Client: The target is acylphosphatase from Dothideomycetes: MTSKRISYTVKGEVQGVSFRYYTCKEARKVGVTGFVTNASDGTVQGEAQGDENAIEDFLHYLHKGPSAASVTGVEQSDMATKADENGFSQK

The starting minibinder is: ENRLERFARRVIKQIKELIKKADEISKSEAKELEDNIEELEKFADSIPEVSKLSKEYKKELKVRIKKLKKVLKAIIAQ

Predicted starting complex, target first:
């Protein structure tokens, strides 16, 4: 049971599909904190923190995306955890 | 049907499903989804009218976005 934090980038046809809304919903379901945003390069990006199983479930979701999305890749990097973070937000 | 047209068709289908399942959307979720409406509108506006199908999908998408906005406003209001 080890908390970890990742940064992530979702590539594909991923903007214009309410990706942020659905990502927040999934993050709360699996128990990760962090945020999601639309980047100017057309990707969806953010950070997620939780136990290893929650992060795995979250990443699995990102590889699928909402029904309208066509995800072609998800890149991730480990990063330092943040203390006292609550909730998952869209930015 | 080209790649952008297939994408538009998927977005139309997703919006239809959101409208159909409106009674499962909480007030707080509706507010979050309302923040995404501008993104949906920008996507619809970006579709070039280069074929009969792209014109039809762009028109349908705008209709569905407008309906989704009404549904979300109703949820937020009560």
């Amino acid at each position: 049971m080890t908390s970890k934090r990742i940064s992530y980038t979702v590539k594909g046809e991923v903007q214009g599909v309410s990706f942020r809304y659905y990502t927040c919903k999934e993050a709360r379901k699996v128990g990760v904190t962090g945020f999601v945003t639309n980047a100017s390069d057309g990707t969806v990006q953010g950070e997620a923190q939780g136990d290893e199983n929650a992060i795995e479930d979250f990443l699995h979701y990102l590889h699928k995306g909402p029904s309208a999305a066509s995800v072609t890749g998800v890149e991730q990097s480990d990063m330092a955890t943040k203390a006292d973070e609550n909730g998952f937000s869209q930015k | 049907e080209n790649r952008l047209e297939r994408f538009a068709r998927r977005v139309i289908k997703q919006i239809k499903e959101l409208i159909k399942k409106a009674d499962e959307i909480s007030k707080s979720e509706a507010k979050e989804l309302e923040d995404n409406i501008e993104e949906l509108e920008k996507f619809a506006d970006s579709i070039p009218e280069v074929s009969k199908l792209s014109k039809e999908y762009k028109k349908e998408l705008k209709v569905r976005i407008k309906k989704l906005k009404k549904v979300l406003k109703a949820i937020i209001a009560q």

Consultant: All structures and outcomes here are computed predictions, and real binding may differ.

Client: Is the binder predicted to bind worse after V11L than the starting design does?

Consultant: Yes, worse. In the binder's first helix, V11 grazes target G16, V17 and A68. Leucine rests against A68, but binder R10 loses its bonds to target E13 and A68, and binder F7 leaves E13. The extra bulk may displace these neighbors.

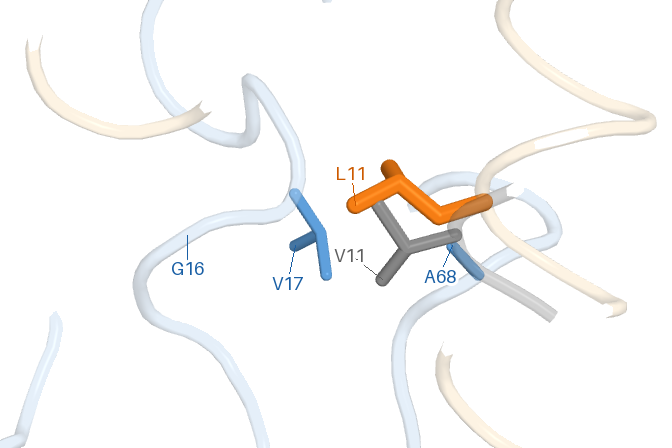
V11L near target G16, V17 and A68, with the old side chain gray, the new one orange and target residues blue. These views use one predicted model apiece and draw its polar contacts as dashes; some don't hold up in repeat predictions, and the text doesn't count them.

Client: Briefly: R10M and predicted binding?

Consultant: It impairs it. Binder R10 forms a salt bridge with target E13 and lies against A68, hydrogen-bonding to its backbone. Methionine can make neither polar bond, which may be why the variant has no reliable placement on the target.

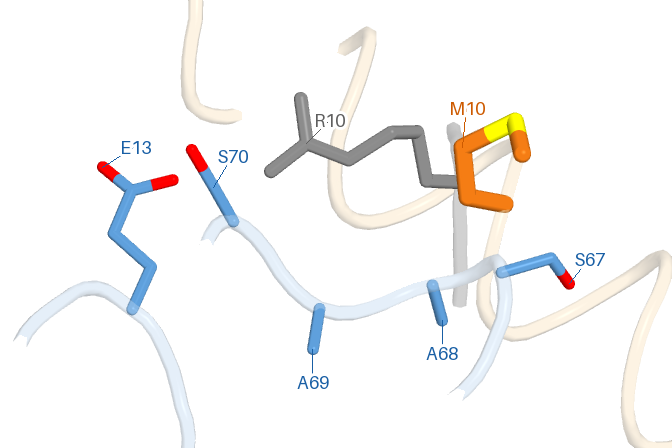
R10M with target E13 and S67 through S70.

Client: True or false: with V11T, predicted binding falls below that of the running best.

Consultant: True. Threonine grazes the same target residues as valine, but binder R10 loses its hydrogen bond to target A68, and binder N36 leaves target S18. With both a larger and a more polar replacement faring worse, a small nonpolar side chain seems to suit this spot.

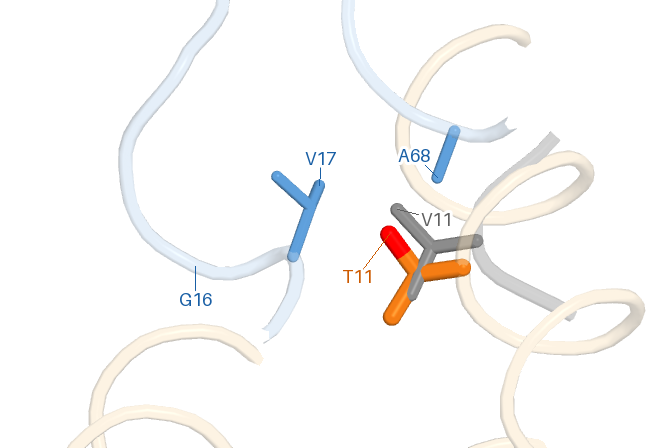
V11T with target G16, V17 and A68.

Client: Does D35N render the binder less effective in the predictions?

Consultant: Yes, far less, and its position on the target becomes uncertain. D35, in the binder's second helix, only brushes target R20 and Q90. Its negative charge may complement R20, but such light contact doesn't explain so large a drop.

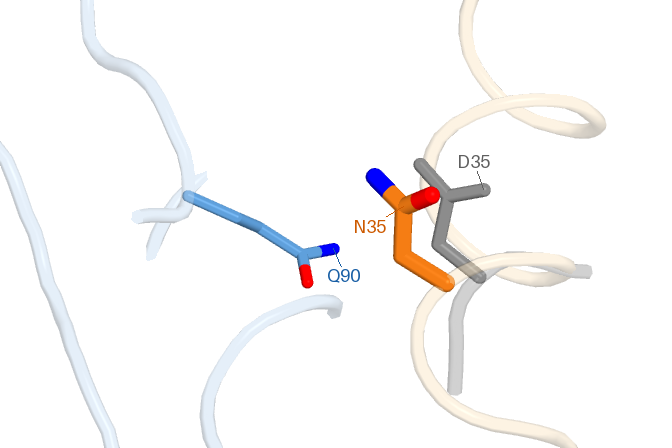
D35N with target Q90.

Client: Is the binder expected to be worse after L18E than the running best?

Consultant: Yes, much worse, with no dependable binding arrangement. L18, in the binder's first helix, lies against target Y22. Glutamate probably fails because it puts a charge where a nonpolar side chain covers an aromatic ring.

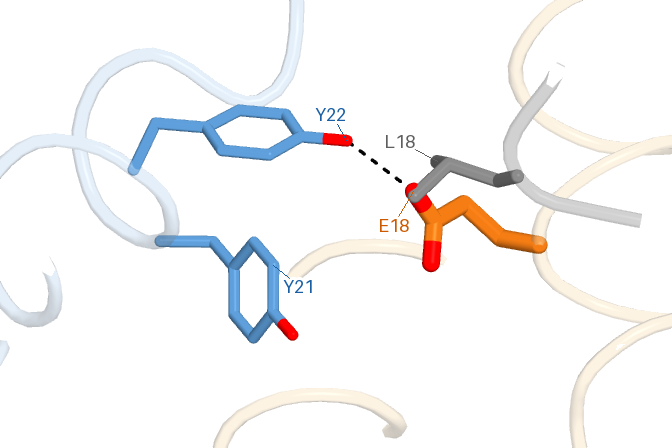
L18E with target Y21 and Y22.

Client: What does F7R do to predicted binding?

Consultant: It improves it. Binder F7 rests on target E13 and V17. Arginine stays against E13 and hydrogen-bonds to the backbone of target Q15, which phenylalanine's ring cannot do. Binder Q14 gains a hydrogen bond to target S18 but eases off A68, and binder R10 loses its bonds to E13 and A68. The new hydrogen bonds apparently help offset those losses. This variant becomes the running best.

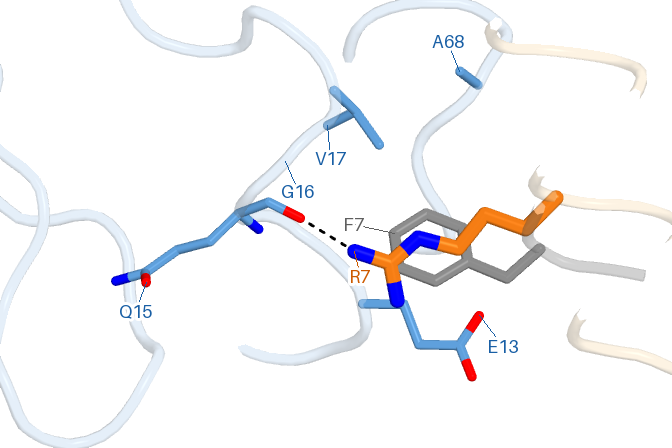
F7R with target E13, Q15, G16, V17 and A68.

Client: True or false: with R7S, the binder is no longer expected to match the running best.

Consultant: True, it should bind less well. Serine hydrogen-bonds to target E13, but gives up arginine's packing there and its bond to Q15. Polarity alone seems insufficient, and reach probably matters too. R7 stays.

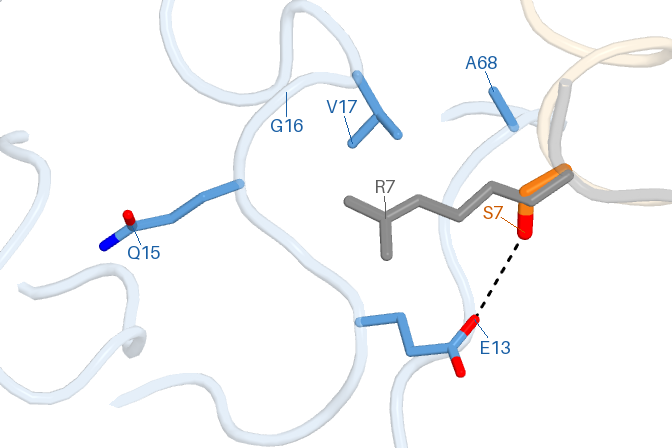
R7S with target E13, Q15, G16, V17 and A68.

Client: Does E32A make the modelled binder less effective?

Consultant: Yes, less effective. E32, in the binder's second helix, pairs with target R28. Alanine keeps the backbone hydrogen bond to target Q90 but loses that salt bridge, the likely cause of the drop.

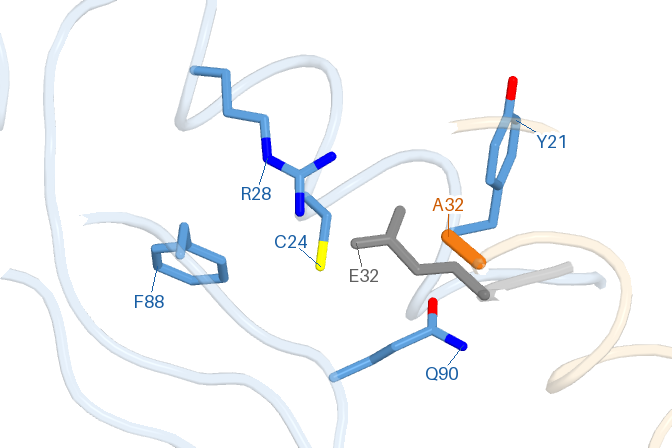
E32A with target Y21, C24, R28, F88 and Q90.

Client: Is predicted binding worse after Q14H than in the running best?

Consultant: Yes, far worse. Histidine retains binder Q14's contacts with target S18 and Y22 and adds packing against A68, but loses the hydrogen bond to the V17 backbone. A rigid ring may be unable to reach where glutamine's flexible amide does.

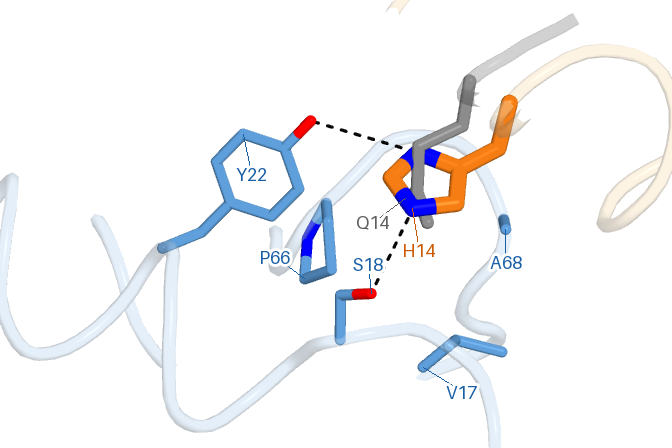
Q14H with target V17, S18, Y22, P66 and A68.

Client: Briefly: E39P and expected binding?

Consultant: It weakens it. Binder E39 forms a salt bridge with target R20, hydrogen-bonds to N38 and engages the loop around G16. Proline merely skims these residues, offers no charge and may also distort the second helix.

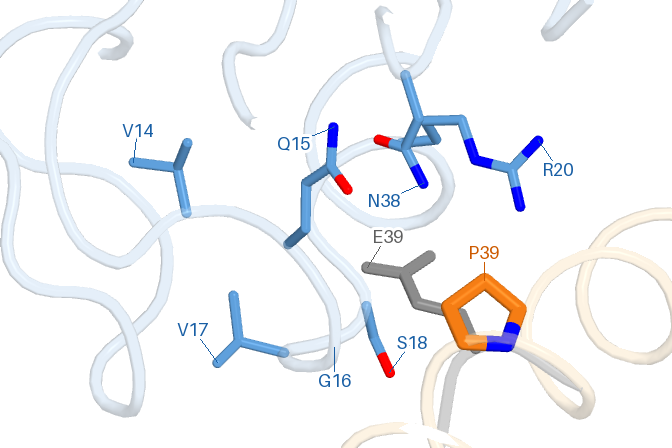
E39P with target V14 through S18, R20 and N38.

Client: True or false: with E29H, the modelled binder no longer binds as well as the running best.

Consultant: True, by a wide margin, and no convincing complex emerges. Binder E29 forms a salt bridge with target K25. Histidine lacks the negative charge, so this pairing looks important.

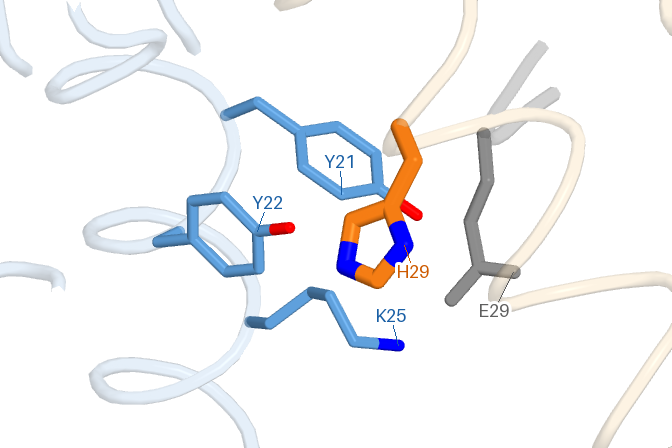
E29H laid onto the earlier design's pose, with target Y21, Y22 and K25.

Client: Does R3H reduce the binder's predicted effectiveness?

Consultant: No, it is about equally effective. Near the start of the first helix, histidine still rests against target E13 and replaces arginine's salt bridge with a hydrogen bond, apparently a fair exchange. The running best keeps R3.

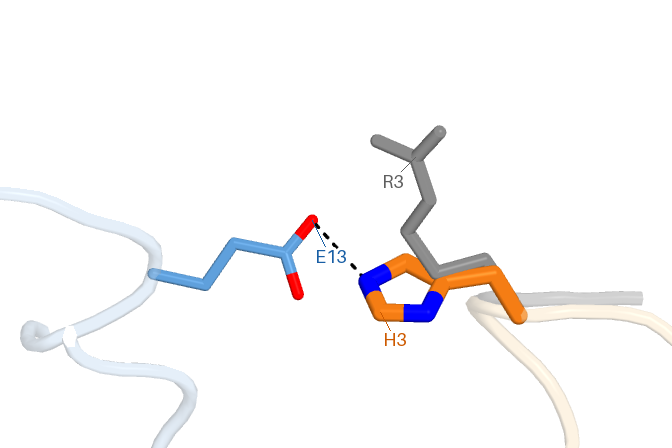
R3H with target E13.

Client: Is the binder predicted to be worse after L40R than the running best?

Consultant: No, better. L40, in the binder's second helix, makes only glancing contact with target G16 and S18, whereas arginine hydrogen-bonds to S18. Binder N36 also engages S18, and binder E29 settles against target Y21, though binder Q14 loses its bond to S18. A polar partner seems to suit this loop, and the mutation joins the running best.

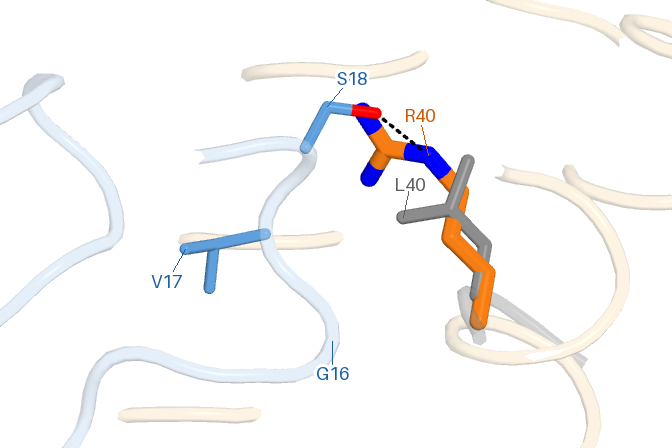
L40R with target G16, V17 and S18.

Client: What is the predicted effect of S28D on binding?

Consultant: It impairs it greatly. Neither side chain at this second-helix position keeps a lasting contact with the target. Binder N36 lets go of target S18, and binder E39 trades a hydrogen bond to the V17 backbone for packing against Q15. The effect seems indirect, and the contacts leave its size unexplained.

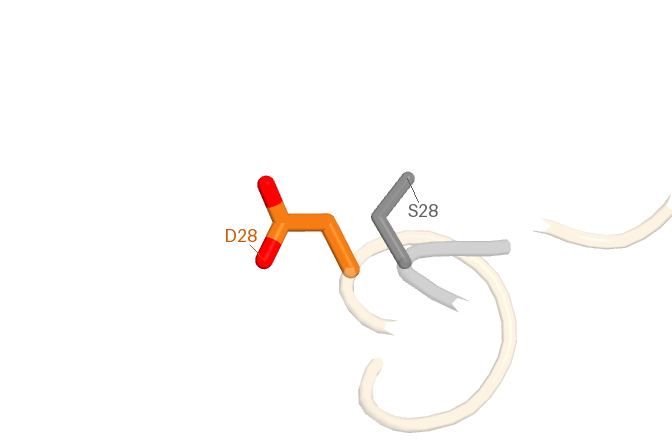
S28D, with no target residue close enough to draw.

Client: True or false: with R40E, expected binding falls short of the running best.

Consultant: False; it is expected to bind better. Glutamate nestles against target G16, V17 and S18, hydrogen-bonding to both the side chain and backbone of S18. Binder R10 regains its bonds to target E13 and A68, and binder Q14 bonds to the S67 backbone, while binder E29, N36 and E39 shed some contact. Since both charges improve on leucine, hydrogen bonding and fit probably matter more here than the sign of the charge. E40 is carried forward.

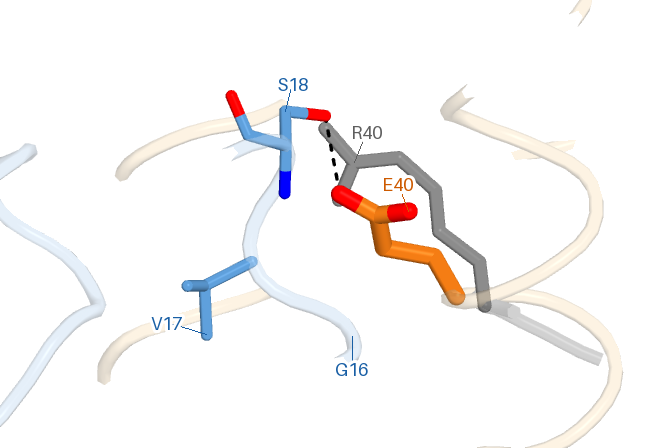
R40E with target G16, V17 and S18.

Client: Does E38P leave the binder less effective in the predictions?

Consultant: Yes, less effective. Binder position 38 has no stable target contact either way. Binder E29, D35 and E39 gain contacts, but L18, N36 and E40 lose their packing against target Y22, Y21 and V17, respectively. Proline may bend the second helix and shift the interface.

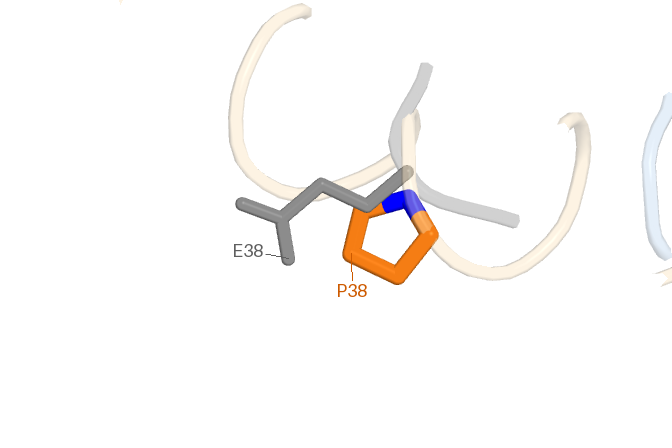
E38P, with no target residue near enough to show.

Client: Which design comes out best overall?

Consultant: The one carrying F7R and L40E, predicted to bind far better than the start, with a confidently modelled interface: ENRLERRARRVIKQIKELIKKADEISKSEAKELEDNIEEEEKFADSIPEVSKLSKEYKKELKVRIKKLKKVLKAIIAQ

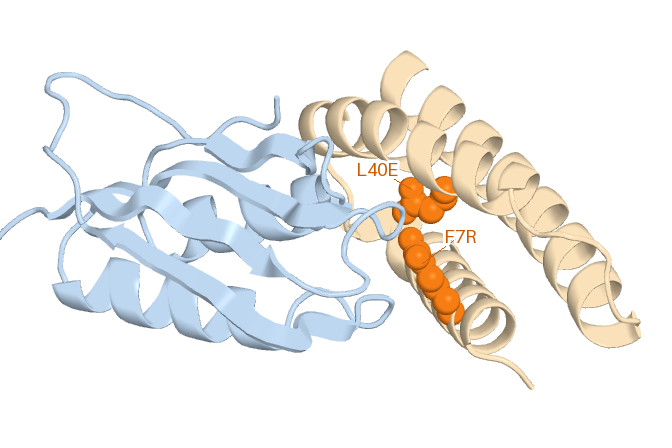
The final complex, with the target pale blue, the binder pale orange and side chains that differ from the start as orange spheres.

Client: What does this target want from a binder?

Consultant: On the binder's first helix, the predictions favor long, polar side chains facing the target's loops: R7 for Q15, R10 for E13 and A68, and Q14 for V17, S67 and A68. They also favor a compact, nonpolar V11, and L18 against target Y22. Position 3 accepts arginine or histidine.

On the second helix, they favor acidic E29, E32 and E39 opposite target K25, R28 and R20, with E40 hydrogen-bonding to target S18. Binder L33 and N36 cover target Y21, though no variant tests them.

They disfavor removing those acidic charges, shortening R7, making position 10 nonpolar, or placing histidine at 14, glutamate at 18 or proline at 38 or 39. Binder S28 and D35 are also best kept, despite having little or no contact with the target.